Scientist: The target is a JAB domain-containing protein from Bacteroidota: MMVVKRDKYIIHVSDEILSILDKYKQKNYQNESGGIILGSVYEDNNIYLSKLSEPNASDKSSRYSFERDKKTAQMIVNSEFYKSDGKVIYLGEWHTHPESNPSPSFTDIKMIKKQYKNNKINEDFLILLVQGIEKLYIGIYNDNQLIDK

The starting minibinder is: DEEETTVYVFRTKGGKLLLSMPDATKEEAKAVKKKVEELLKKKDYESLRNLTIKVNGKTIKVRFREAPKQ

This is the structural model for those sequences.
Amino acid sequence: MMVVKRDKYIIHVSDEILSILDKYKQKNYQNESGGIILGSVYEDNNIYLSKLSEPNASDKSSRYSFERDKKTAQMIVNSEFYKSDGKVIYLGEWHTHPESNPSPSFTDIKMIKKQYKNNKINEDFLILLVQGIEKLYIGIYNDNQLIDK
Amino acid sequence: DEEETTVYVFRTKGGKLLLSMPDATKEEAKAVKKKVEELLKKKDYESLRNLTIKVNGKTIKVRFREAPKQ
């Protein structure tokens, strides 16, 4: 379990998520991996990240980009939402970078901003995870700001 | 034509609507939420059981659920 604070939010990253991120760490020659983040929101801005979708054959990737398949993502979100009686919801996006200490690119920021504008329907934030070789970037996008400290 | 999707709408005990729509546009999400809210106000549970909404050429099948009482 990893716990970080970002402004008023307390983000809990499960050991399952950390294990999946470690599994997909990107070596220099590999394409990016990525997917969606699922979890639950509790009182006092406690966010529990519980599941990542893993790359699948319908996703599109390159060394510098990852685009998860929308139909597959919708099916995964539906399944977790149904199984949890609405407790587990879509909370954001994850992908990998080949550098040791990753920072989101301009494209990554545009992507999460666009997702936030479309998905400000359940919560007033979305989470961005970027897994590097040595470190994990954890950001929360809220009110037109990506908060990573 | 791949303009059909199925989504869930869950009503919490507090009356909040949660949507399983990771790739919705603002217009799609608003339309789903508005229609579900409208039908709930009318107590039209029959329509909620088989709700389909068309937005900008996309067909959205809505599966409505609510929290158990108590």

Colleague: All structures and effects on binding here come from computational prediction, not laboratory measurement.

Scientist: Would ordering M21L give me a better predicted binder than the starting design?

Colleague: No, a worse one. The binder's loop residue M21 only grazes target Q74 and N119, yet with leucine the model cannot place the binder reliably. Those light contacts don't explain the loss. The starting design remains our template.

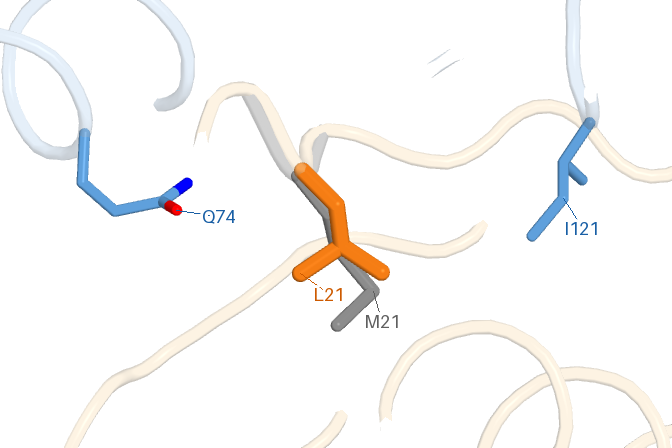
M21L near target Q74 and I121, with the old side chain gray, the new one orange and target residues blue. Each close-up shows one of several predicted models, with close polar atoms joined by dashes; some don't hold up in repeat predictions, and the text doesn't count them.

Scientist: Is E2D/F10E/L17F/R65T predicted to bind more tightly than the template?

Colleague: No, much more weakly, with no dependable pose. In the template, F10 on strand 1 rests against target F81, D85 and G86, and R65 against target Y82. Glutamate beside D85 could be repelled, though any of these mutations may contribute.

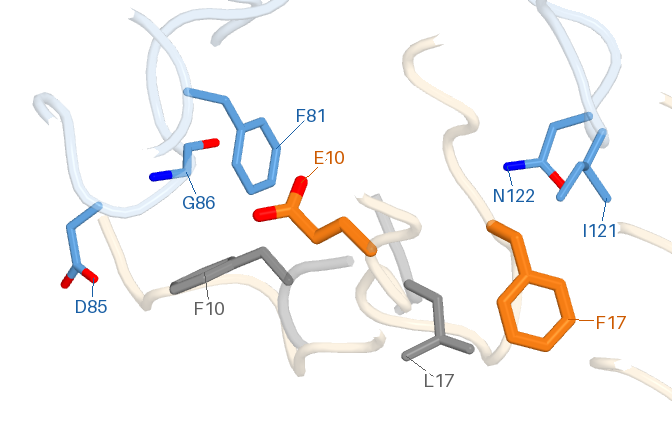
F10E and L17F with target F81, D85, G86, I121 and N122.

Scientist: Does V9L/L19Y/S20L/A29Y improve predicted binding?

Colleague: No, it falls sharply and the pose becomes uncertain. The binder's L19 and A29 lie against target I121, where tyrosines may be too bulky. Leucine also lacks the hydroxyl with which binder S20 hydrogen-bonds to target N78.

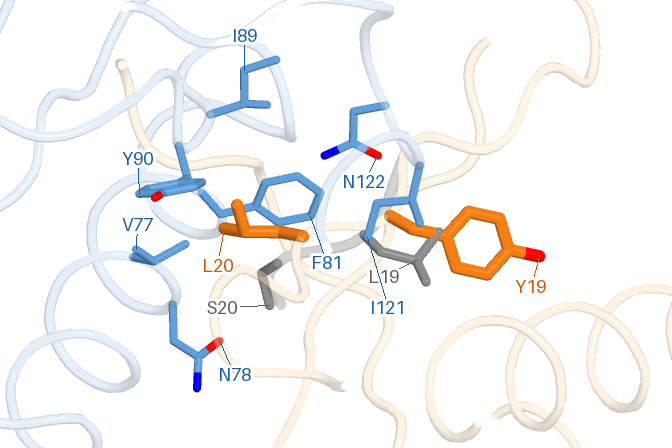
S20L and L19Y laid onto the earlier pose, with target V77, N78, F81, Y90 and I121.

Scientist: Does D23E/K33Y compromise predicted binding?

Colleague: Yes, severely, and no convincing complex emerges. The binder's loop residue D23 forms a salt bridge with target R68, while K33 brushes target I121. Glutamate keeps the charge but may reach too far, or the tyrosine may be responsible.

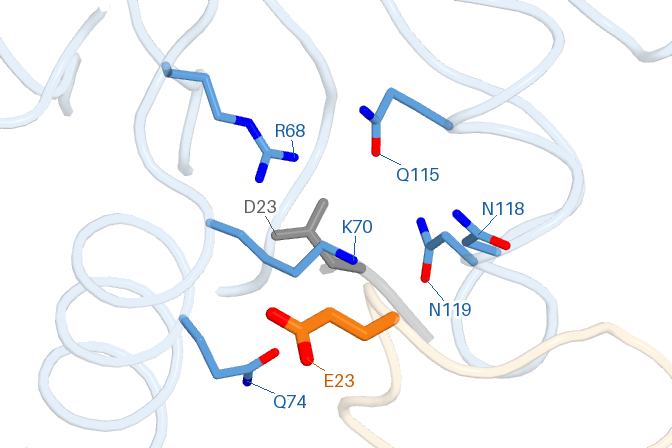
D23E with target R68, K70 and nearby residues.

Scientist: Would T5V/V7I/S20N/T25S give me a better binder?

Colleague: No, a worse one is predicted. Binder N20 reaches target V77, I89 and the backbone of Y90, but gives up serine's hydrogen bond to N78. V5 gains contact with target Q74 while binder P22 loses it. The missing N78 bond is one plausible cause.

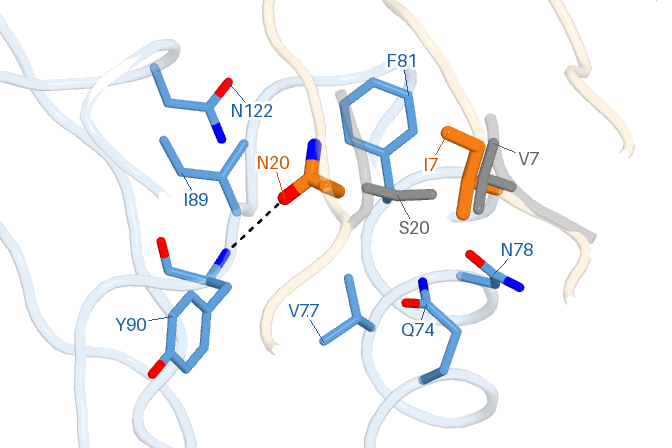
S20N and V7I with target Q74, V77, N78, F81, I89 and Y90.

Scientist: Is D23L expected to bind more tightly?

Colleague: No, far more weakly, without a trustworthy pose. Leucine cannot make aspartate's salt bridge and would put a greasy side chain beside target R68 and K70. That suggests this positive patch needs a polar, preferably acidic partner.

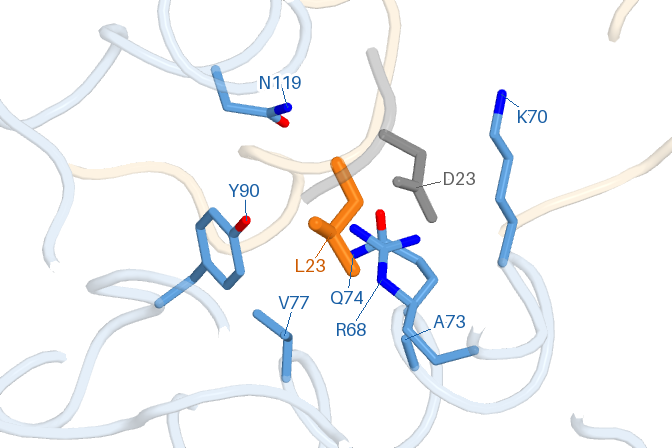
D23L with target R68, K70 and their neighbors.

Scientist: Does V9W/F10N/S20N/R65I raise predicted binding?

Colleague: No, it goes down. The binder shifts: N10 loses phenylalanine's packing on target F81, N20 lacks the bond to target N78, and binder Y8 leaves target N78 and Y82. Binder I65 finds F81, but that apparently doesn't compensate.

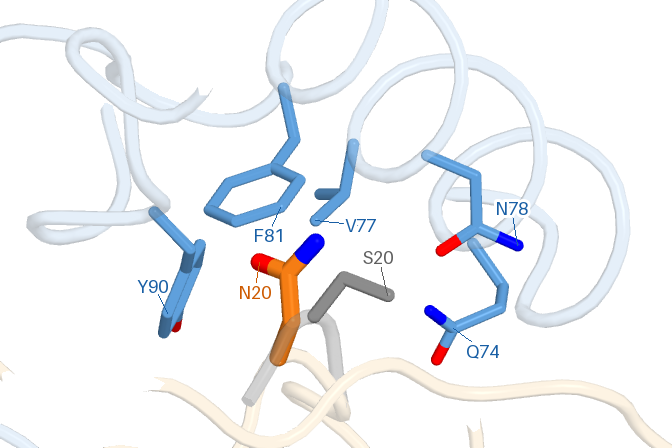
S20N with target Q74, V77, N78, F81 and Y90.

Scientist: Does P22I compromise predicted binding?

Colleague: No, it's a large improvement and becomes the template. In the binder's loop, proline sits against target Q74, V77 and Y90. Isoleucine keeps those contacts, adds I36 and A73, and probably fills this largely hydrophobic pocket better. Unlike proline, it also has a backbone NH, and its backbone now hydrogen-bonds to Q74. The gain comes despite binder K16 losing its salt bridge with target E123.

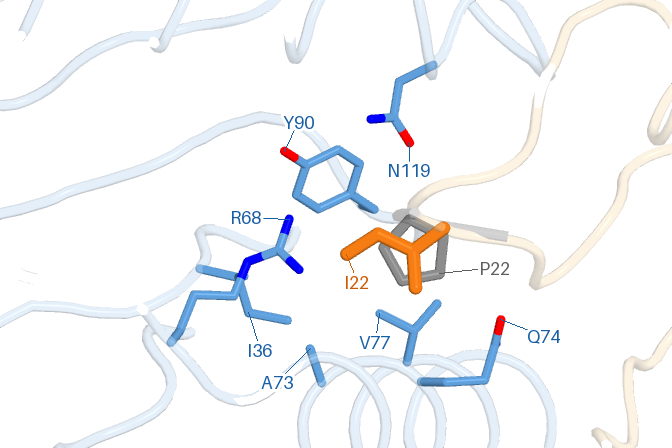
P22I with target I36, A73, Q74, V77 and Y90.

Scientist: Would ordering S20A give me a better binder than this template?

Colleague: No, a much worse one in the prediction. Alanine retains the backbone bond to target Q74 and contact with F81, but has no hydroxyl for N78. Binder D23 and A24 also lose backbone bonds to target N119 and N118, so serine may steady the whole loop.

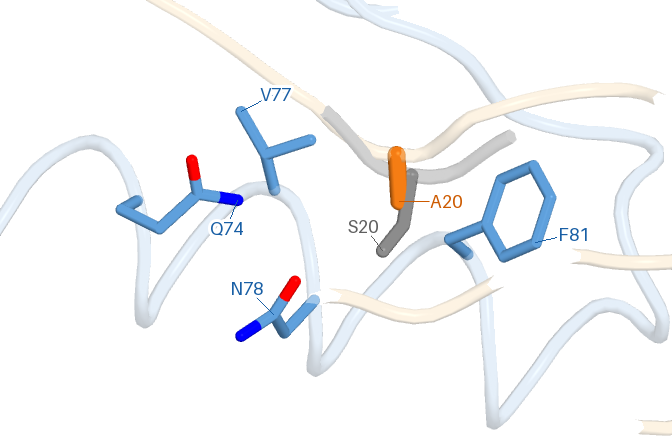
S20A with target Q74, V77, N78 and F81.

Scientist: Is F10I/A29Q predicted to bind more tightly?

Colleague: Yes, and both mutations join the template. Binder I10 still covers target F81 and D85, though not G86. Q29, in the binder's first helix, touches target I121 as alanine does, and binder D23 trades a hydrogen bond to target Q115 for one to N119. These contacts don't reveal which mutation helps.

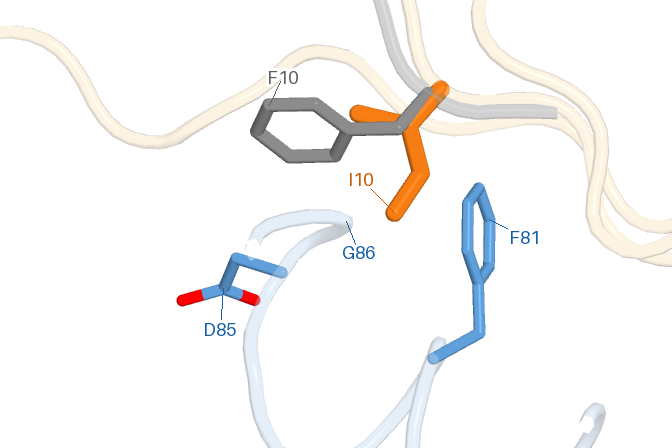
F10I with target F81, D85 and G86.

Scientist: Does L18R make it bind better?

Colleague: No, predicted binding stays about the same, so the template keeps leucine. On binder strand 2, L18 contacts target F81, G86 and N122. Arginine stays on F81, hydrogen-bonds to the G86 backbone and forms a salt bridge with E123. The cost of shedding water may cancel those polar gains.

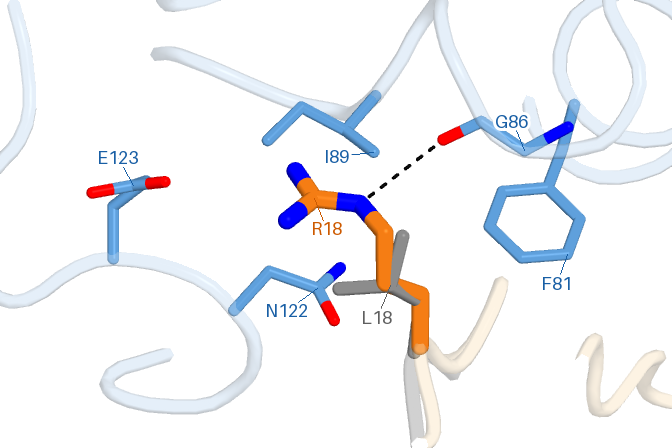
L18R with target F81, G86, N122 and E123.

Scientist: Does A24F compromise predicted binding?

Colleague: Yes, badly, and the model finds no reliable placement. The binder's A24 makes a backbone-to-backbone hydrogen bond with target N118. A large ring might disturb that close approach in this version of the loop.

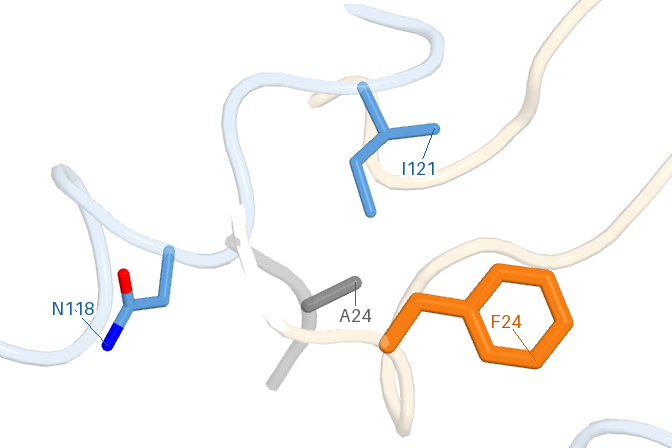
A24F laid onto the earlier pose, with target N118 and I121.

Scientist: Would L18R/A24F/K30E/I53V give me a better binder?

Colleague: Yes, a better one is predicted, and this candidate becomes the template. R18 again pairs with target E123, and E30 reaches target I121, which K30 does not. V53 stays off the interface. F24 only skims target Q74 and N118, while binder K26 takes up a backbone bond to N118 and binder I22 gains backbone bonds to target Q115 and N119. The loop seems to settle differently, which may accommodate the ring, but no single mutation can take the credit.

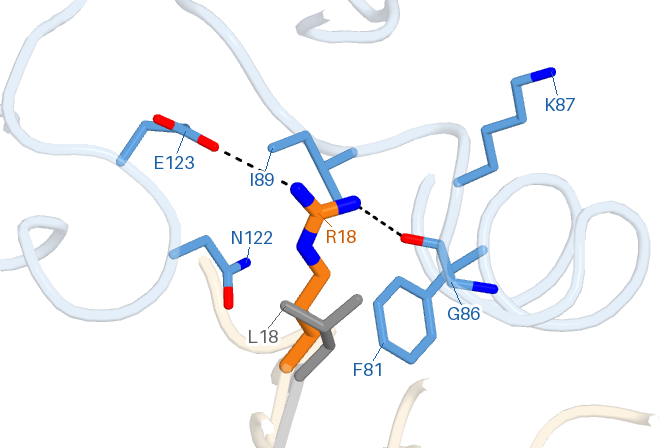
L18R with target F81, G86, N122 and E123.

Scientist: Is D23S/Q29E expected to bind more tightly?

Colleague: No, more weakly. Serine reduces the salt bridge with target R68 to a hydrogen bond. In this template, Q29 hydrogen-bonds to target N119 and the N118 backbone, whereas glutamate, lacking the amide donor, just leans on I121. Either loss could matter.

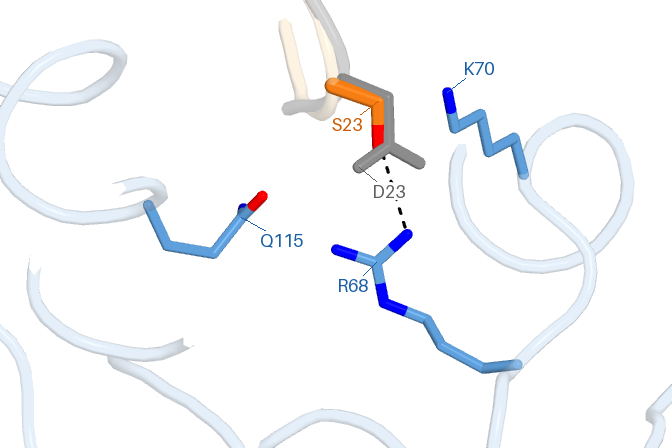
D23S with target R68, K70 and Q115.

Scientist: Does S20A improve predicted binding on the current template?

Colleague: No, it drops, though less steeply than before. The hydrogen bond to target N78 disappears again while the Q74 and F81 contacts survive, which supports a role for the hydroxyl itself.

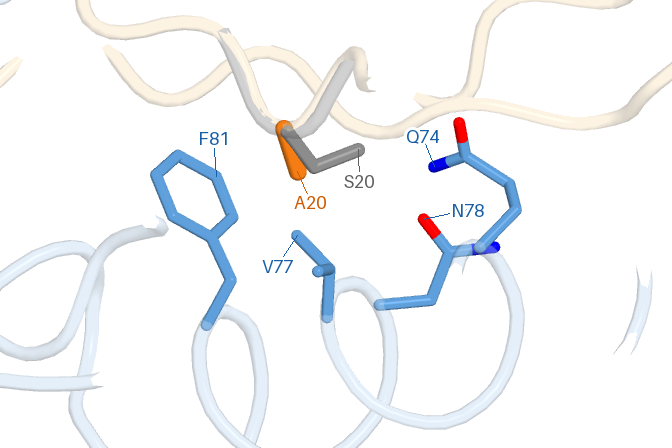
S20A with target Q74, V77, N78 and F81.

Scientist: Does L19I compromise predicted binding?

Colleague: No, it roughly matches the template, which keeps L19. Both residues nestle against target I121 and hold a backbone bond to N122, so this strand position seems to accept either aliphatic shape.

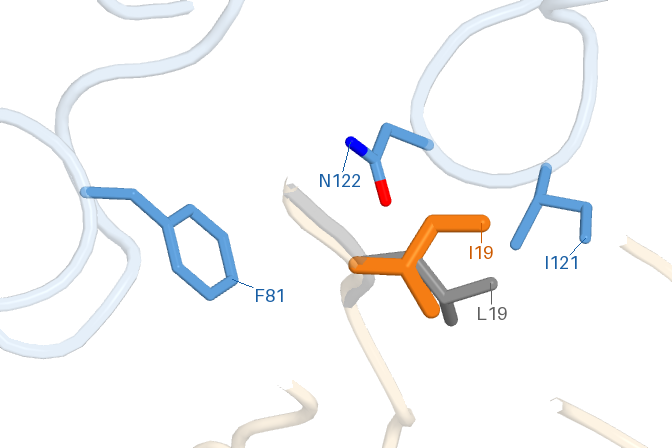
L19I with target F81, I121 and N122.

Scientist: Would ordering Y8R/M21E/Q29E/E30D give me a better binder?

Colleague: No, the prediction is far worse. The binder's Y8 spans target N78, F81 and Y82, but arginine keeps only F81, and binder T6 loses its backbone bond to N78. E29 forfeits the bonds to target N118 and N119, and the shorter D30 no longer reaches I121. E21 gains contact with target Q74, but both the strand and the helix appear to loosen.

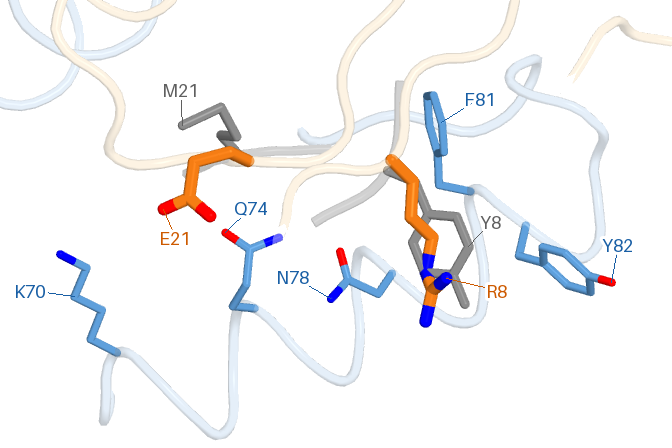
Y8R and M21E with target K70, Q74, N78, F81 and Y82.

Scientist: Which design comes out best overall?

Colleague: The one carrying F10I/L18R/P22I/A24F/A29Q/K30E/I53V, predicted to bind far better than the start, with a confidently modelled interface: DEEETTVYVIRTKGGKLRLSMIDFTKEEQEAVKKKVEELLKKKDYESLRNLTVKVNGKTIKVRFREAPKQ

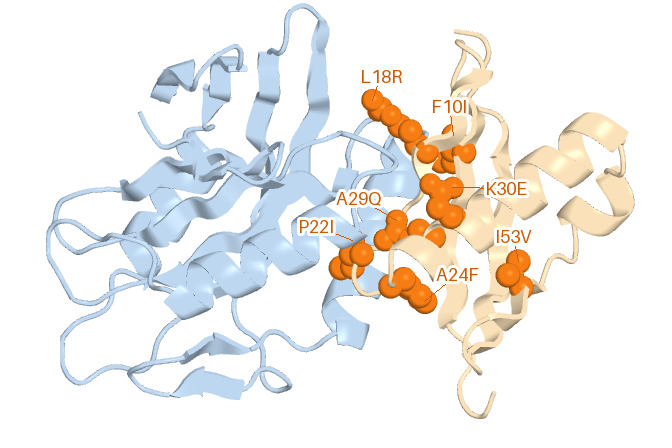
The final complex, with the target pale blue, the binder pale orange and side chains that differ from the start as orange spheres.

Scientist: What does this target want from a binder?

Colleague: The predictions chiefly favor a well-fitted binder loop: isoleucine at 22 for the pocket formed by target A73, Q74, V77 and Y90, serine at 20 to hydrogen-bond with target N78, and aspartate at 23 facing target R68 and K70. Methionine is preferred to leucine at 21.

The best design also covers target F81 with binder Y8 and I10, sets an aliphatic residue at 19 against target I121, and offers glutamine at 29 to target N118 and N119. Apart from the tolerated L19I, evidence for those positions comes from combined mutations.

The predictions argue against removing the hydroxyl at 20 or the charge at 23. Phenylalanine at 24 works only alongside other mutations, and an added salt bridge, like that from binder R18 to target E123, need not improve predicted binding by itself.